Side-chain edits in a minibinder modelled against a DOMON domain-containing protein

The starting design was a 69-residue minibinder that lay with its first helix and third strand against a DOMON domain-containing protein from Dreissena polymorpha. All structures and binding outcomes described here were generated by computational prediction, and none was measured.

Target sequence: MLFFLYLLFMVSMTSSHDPTETFPHKATLDPNYHIFWKTNQSSITFEAHVAAHGYVGFGLTANASGAMYPGDVVMGYVSNGQSYFGDYHTDRHGQPIRDGSQDWTLLLATEDNEGTIMKFSRALHTRDKPDDIDINSGISHVIWSYSREDPIAPTNYTYHRALRGSMDLELVSGGGTPVGRALL

Starting design: RRRRVVVRTLDGTPEVVPDAEEFWIDLAQSARARGERFEPVAVRRDGNRLTWTYTIDGKPHELLAVELD

Here is the predicted structure of the unmutated complex.
């Protein structure tokens, strides 16, 4: 009983603000948008914490200015207990267009009173898809978006009443990481 | 720290794996490597239970993992 009460209290205090695991890296993209991540030799896992109940966008642009084009992004939301998530590229106006390729994997999507948590993973290098943006050591040009409203249709994301921006981040450190370490 | 996870398939054959998230990523990537369209539908955590609802080429599937100490 005491352990159960302690666990309920900790889950209530942690489910809306704390990440699902201890991440070695984090950044604040917006006061309402925090991103946590970890890497291994071949992949990167992100966990986005967004203080909003609409859709969430995250990804990379090849444009050093941080413009939303050309972009390789994921877009997703939670509605009626169901998650919607997928790979998108941006057109020259920054509008997300659904990709036929699948590079990102959804790990978790939840929504509560405080907002949306979305956890997802991808390979650092996608050698079979030349228009994907590889994640190398050094600076990556991150782009982000969120809205207070879910989209009108599952794959039709608009920028109306959405916030968006960019940030340069070092997602993969340039040195010191041991090569070939097993994950098991 | 690695945790034991029992993963149920739709056929009811349990499998013990070292990490449920790695198993899930591997499942998605294996389907995609076979040219199949893997779509997550719902991904939820409830305590030590992880429930994944997904489709492969439009056919529904469900996977349950239980994390053990």

The binder's helix placed W24 and I25 against target L107, while its R32 hydrogen-bonded to target T105 and the backbone of W104. Along the binder's third strand, E39 formed a salt bridge with target R98, V41 made a backbone hydrogen bond to target S83, and V43 rested on target L106 to L108. A script chose the edits, each time applying them to the best design so far, called the parent. Edited positions always belong to the binder.

The first design changed R to P at position 2, E to Q at 22 and V to P at 41. Only V41 had steady contacts, with target Q82 and S83. With these edits, predicted binding was reduced. No reliable placement emerged, possibly because proline lacks the amide hydrogen that a strand uses for backbone pairing.

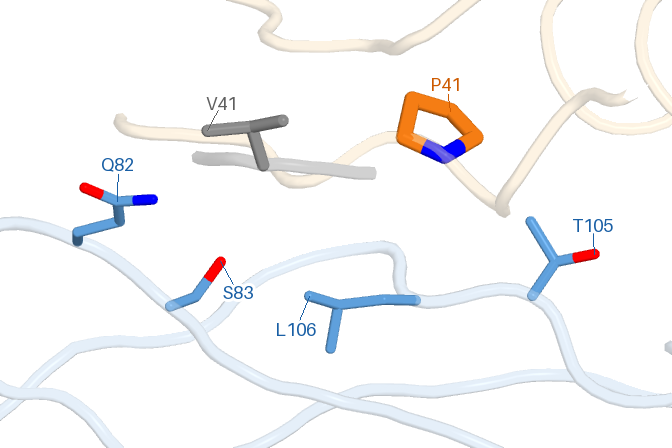
V to P at position 41, overlaid on the parent's pose near target Q82 and S83, with the old side chain gray, the new one orange and target residues blue. Only one of the repeated predictions is pictured each time, with dashes for its possible hydrogen bonds; the text counts only contacts that most of the models share.

The second design changed E to D at position 22, R to Y at 32 and R to I at 44. E22 had no regular partner, R32 touched target Q102, W104 and T105, and R44 hydrogen-bonded to the backbone of target G81. This binder was expected to bind less avidly than the parent. Its position was uncertain, and neither replacement for arginine could probably reproduce that residue's reach and hydrogen bonding.

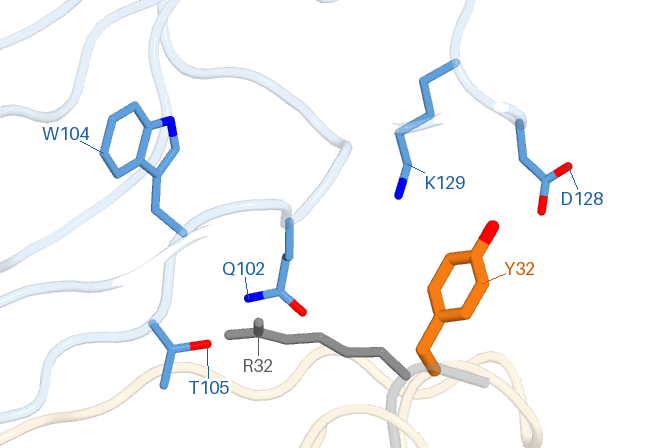
R to Y at position 32, overlaid on the parent's pose near target Q102, W104 and T105.

The third design changed P to V at position 18, W to V at 24 and I to H at 25. P18 made no lasting contact, whereas W24 and I25 covered target L107, and W24 also hydrogen-bonded to the target L106 backbone. The prediction was that it bound worse. The model found no convincing complex, perhaps because a short valine and a polar histidine covered the leucine poorly.

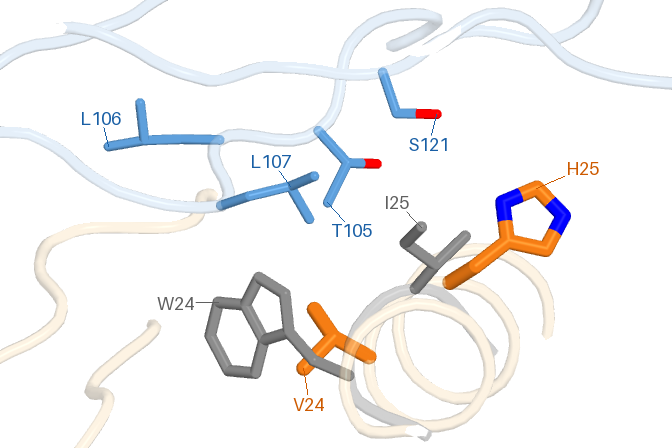
W to V at position 24 and I to H at 25, overlaid on the parent's pose near target L106 and L107.

The fourth design changed E to I at position 21, R to Y at 37 and F to M at 38. Binder E21 paired with target K119 but lay near the target's own E21. R37 contacted target G100 and Q102 close to the like-charged R98, and F38 made a backbone hydrogen bond to Q102. Modelled with the target, the variant seemed a weaker binder. It had no dependable pose, so relieving the charge repulsions may not have made up for losing the salt bridge and other contacts.

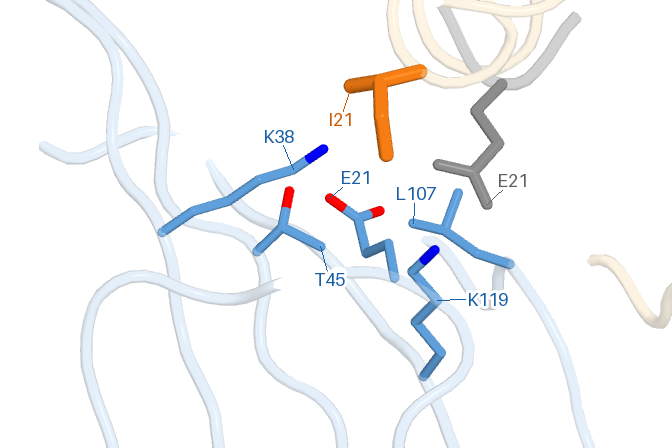
E to I at position 21, overlaid on the parent's pose near target E21 and K119.

The fifth design changed A to P at position 28, V to N at 41 and V to K at 43. A28 grazed target T105, V41 lay by target Q82 and S83, and V43 sat on the target's leucines. Predicted binding went down. The binder could not be placed with confidence, and both a proline within the helix and a charge against the leucines were plausible causes.

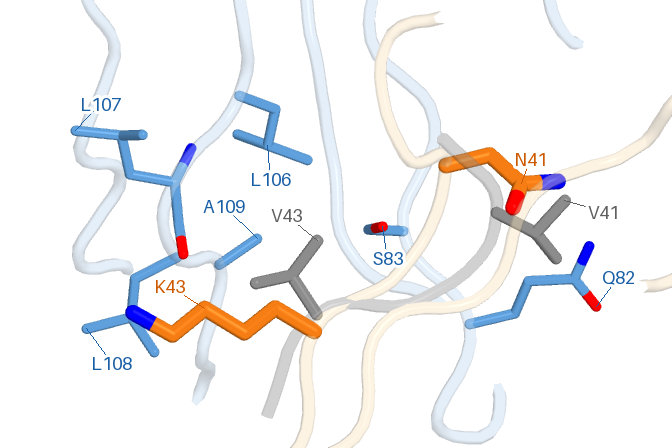
V to N at position 41 and V to K at 43, overlaid on the parent's pose near target S83 and L106 to L108.

The sixth design changed R to K at position 2, P to L at 18 and V to L at 43. Of these, only V43 steadily touched the target, at L106 to L108. Computed binding was reduced, and no clear pose resulted. Hydrophobicity alone may not have sufficed at position 43, since valine is smaller than leucine and better suited to a strand, though the other edits could also have mattered.

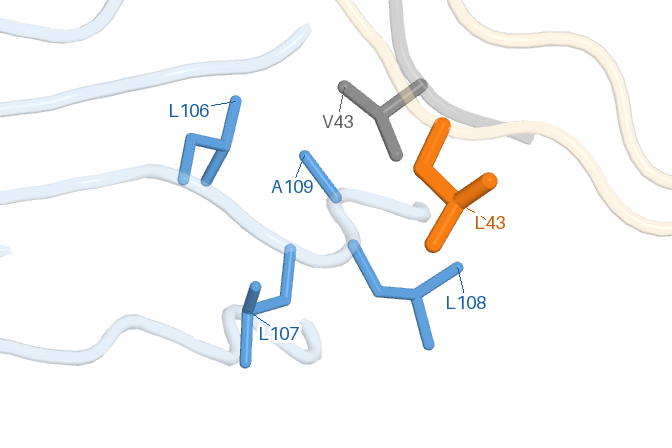
V to L at position 43, overlaid on the parent's pose near target L106 to A109.

The seventh design changed R to N at position 37, V to E at 43 and R to Y at 45. R37 contacted target G100 and Q102, V43 occupied the leucine patch, and R45 brushed target L108. The binder was predicted to bind less avidly than the parent. Its placement was unresolved, consistent with the cost of burying a carboxylate against leucines.

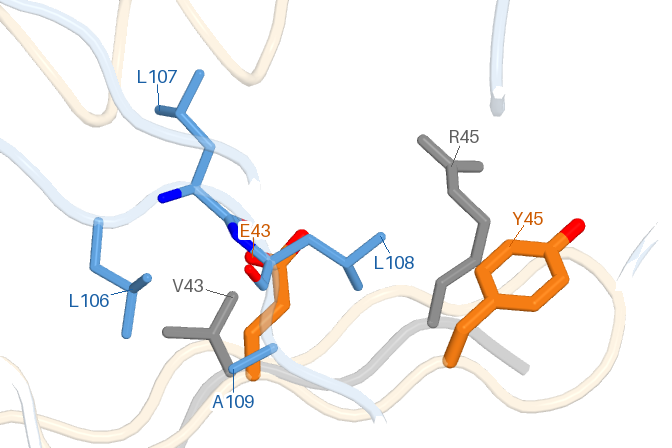
V to E at position 43 and R to Y at 45, overlaid on the parent's pose near target L106 to A109.

The eighth design changed W to M at position 24, P to S at 40 and A to S at 42. W24 contacted target L106 and L107, P40 leaned on L106, and A42 skimmed target S83. By prediction it bound far better, and it became the parent. M24 kept the L107 contact but gave up tryptophan's hydrogen bond. S40 lay against target F85 and L106 and hydrogen-bonded to the L106 backbone, while binder S42 hydrogen-bonded to target Q82. Binder I25 and A28 also settled against target S121 and T105, respectively, although R32 and F38 lost contacts with target Q102. The small polar serines may have let the strand fit more closely, but no edit was tested alone.

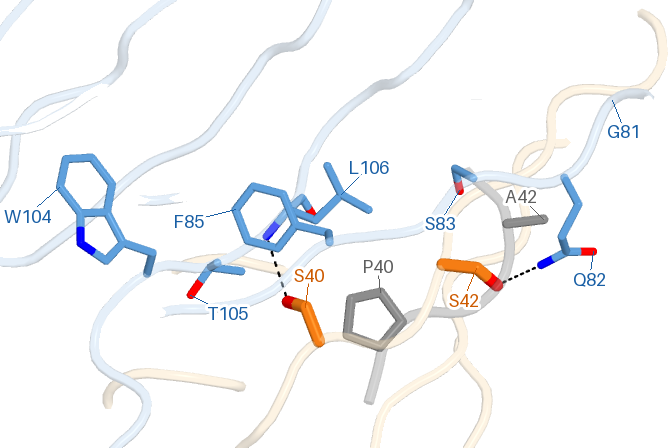
P to S at position 40 and A to S at 42, with target Q82, F85 and L106.

The ninth design changed Q to E at position 29, E to P at 39 and V to E at 41. In the new parent, Q29 grazed target A123, E39 rested on target Q102, and V41 lightly touched target S83 to F85. The modelled variant appeared a far weaker binder. No trustworthy pose was obtained, perhaps because the proline and the new charge disturbed the third strand.

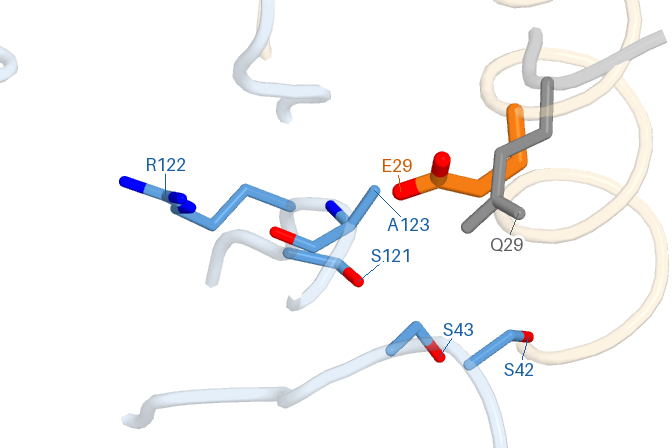
Q to E at position 29, overlaid on the parent's pose near target S121 and A123.

The tenth design changed V to L at position 6, Q to E at 29 and L to R at 50. Q29 only skimmed target A123, and the other two had no steady partners. Predicted binding went up, and all three edits were carried forward. E29 formed a salt bridge with target R127, R50 hydrogen-bonded to the target L107 backbone, and L6 made no lasting contact. Either new polar interaction could have explained the gain. The result also suggested that the ninth design had suffered from its strand edits rather than from E29.

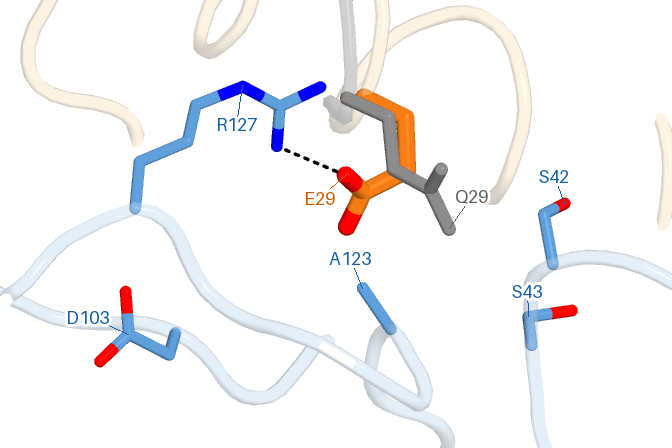
Q to E at position 29, with target A123 and R127.

The eleventh design changed F to L at position 38, E to I at 39 and N to T at 48. F38 now lay on target T105, E39 paired with target R98 and touched Q102, and N48 had no regular contact. Predicted binding was greatly reduced. The complex was poorly defined, plausibly because the aromatic ring and the salt bridge were removed together.

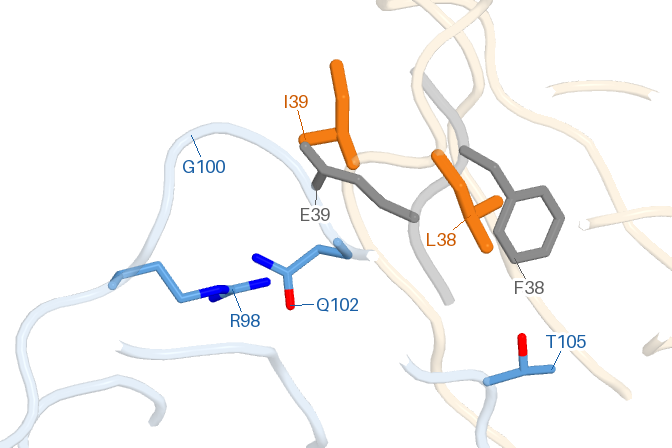
F to L at position 38 and E to I at 39, with target R98, Q102 and T105.

The twelfth design changed E to F at position 29, F to K at 38 and D to N at 69. E29 paired with target R127, F38 covered target T105, and D69 had no steady partner. This binder was expected to bind far less avidly than the parent. F29 lay against target S42, S43 and A123, while K38 only brushed target Q102, W104 and T105. Binder R32 gained a salt bridge to target D103, but M24 and A28 lost their packing on L107 and T105. The new contacts apparently could not replace the R127 pairing and the cover over T105.

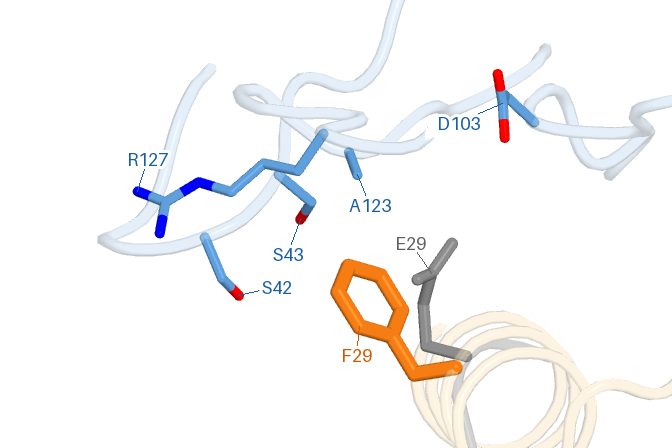
E to F at position 29, with target S42, S43, A123 and R127.

The thirteenth design changed R to K at position 32, F to L at 38 and R to M at 45. R32 hydrogen-bonded to target T105 and the backbones of Q102 and W104, F38 lay on T105, and R45 grazed target L108. The model suggested that it bound worse. K32 formed salt bridges with target D103 and D128 instead, and L38 and M45 made only glancing contacts. Binder M24 replaced A28 against T105, and binder W52 lost its hydrogen bond to the target L107 backbone. Arginine's branched hydrogen bonding may have mattered more than its charge, although the loss of F38 confounded the comparison.

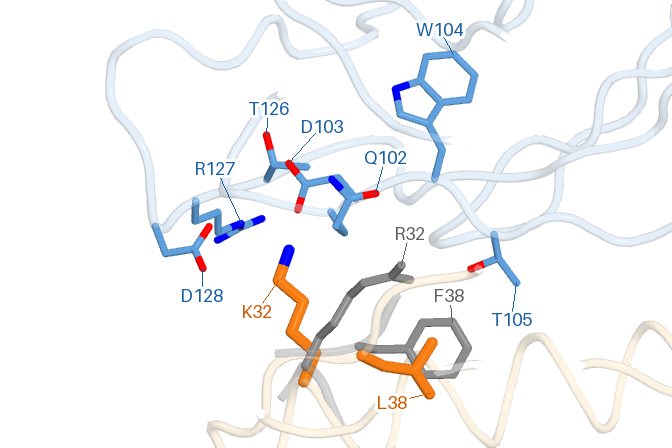
R to K at position 32 and F to L at 38, with target D103, T105 and D128.

The fourteenth design changed E to Q at position 21, E to L at 29 and G to F at 47. Binder E21 touched target L107 and paired with K119, E29 paired with target R127, and G47 had no lasting contact. In the model it seemed a much weaker binder. No credible pose remained, possibly because both of these salt bridges were removed, though replacing a loop glycine could also have strained the fold.

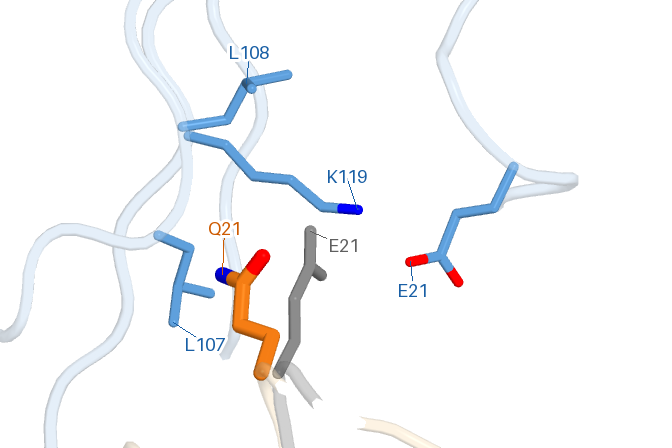
E to Q at position 21, overlaid on the parent's pose near target E21, L107 and K119.

The fifteenth design changed A to S at position 33, F to N at 38 and D to F at 69. A33 skimmed target R127, F38 rested on target T105, and D69 had no regular partner. Predicted binding fell sharply. S33 made no steady contact, F69 grazed target L8, and N38 merely brushed target S101 and Q102. Binder A28 again ceded T105 to M24, while R32 and W52 lost hydrogen bonds to the target W104 and L107 backbones. This suggested that the phenylalanine at 38 helped to seat its neighbours.

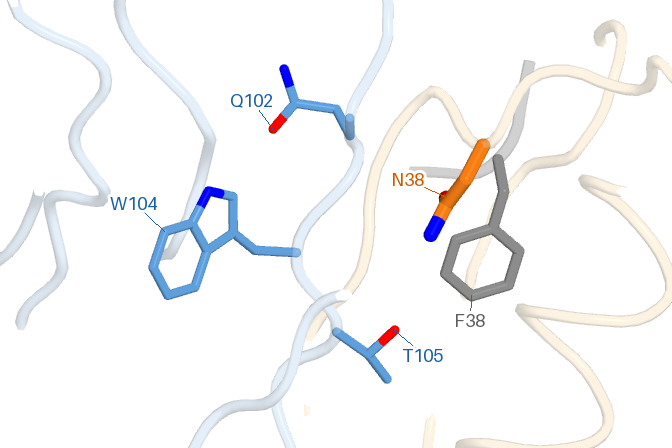
F to N at position 38, with target Q102, W104 and T105.

The sixteenth design changed S to T at position 42, N to K at 48 and L's replacement, R, to Y at 50. Binder S42 by now only lightly touched target Q82, S83 and L106, N48 had no steady partner, and R50 hydrogen-bonded to the target L107 backbone. Computed binding was reduced. T42 kept the same light contacts, neither K48 nor Y50 engaged the target, and binder S40 lost its contact with target F85. The missing arginine hydrogen bond was a likely contributor.

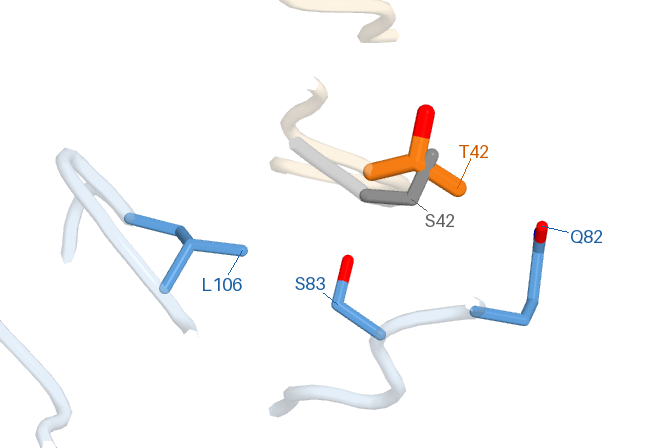
S to T at position 42, with target Q82, S83 and L106.

The tenth design was therefore the best overall, with a confidently modelled interface and far better predicted binding than the start. It carried L6, M24, E29, S40, S42 and R50.

Final design: RRRRVLVRTLDGTPEVVPDAEEFMIDLAESARARGERFESVSVRRDGNRRTWTYTIDGKPHELLAVELD

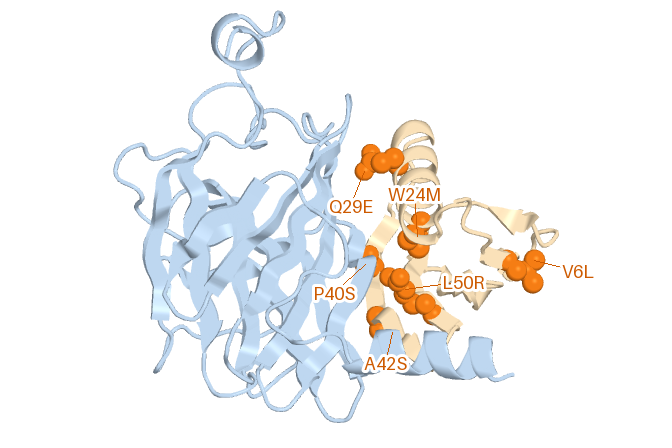
The whole final complex, with the target pale blue, the binder pale orange and side chains that differ from the start as orange spheres.

The predictions favored a binder centred on the target strand from T105 to A109, although the grouped edits left each position's share uncertain. Hydrophobic side chains covered this strand, with methionine at binder position 24 and isoleucine at 25 over L107, alanine at 28 and phenylalanine at 38 over T105, and a compact valine at 43 over the leucines. Its backbone took hydrogen bonds from serine at 40, arginine at 50 and tryptophan at 52, while arginine at 32 bonded to T105 and the adjoining loop. Around the edge, the favored design had glutamates at 21, 29 and 39 facing target K119, R127 and R98. The predictions argued against putting proline in the contacting helix or strand, a charged or larger residue at 43, or lysine or tyrosine at 32, and against giving up the ring at 38 or those salt bridges.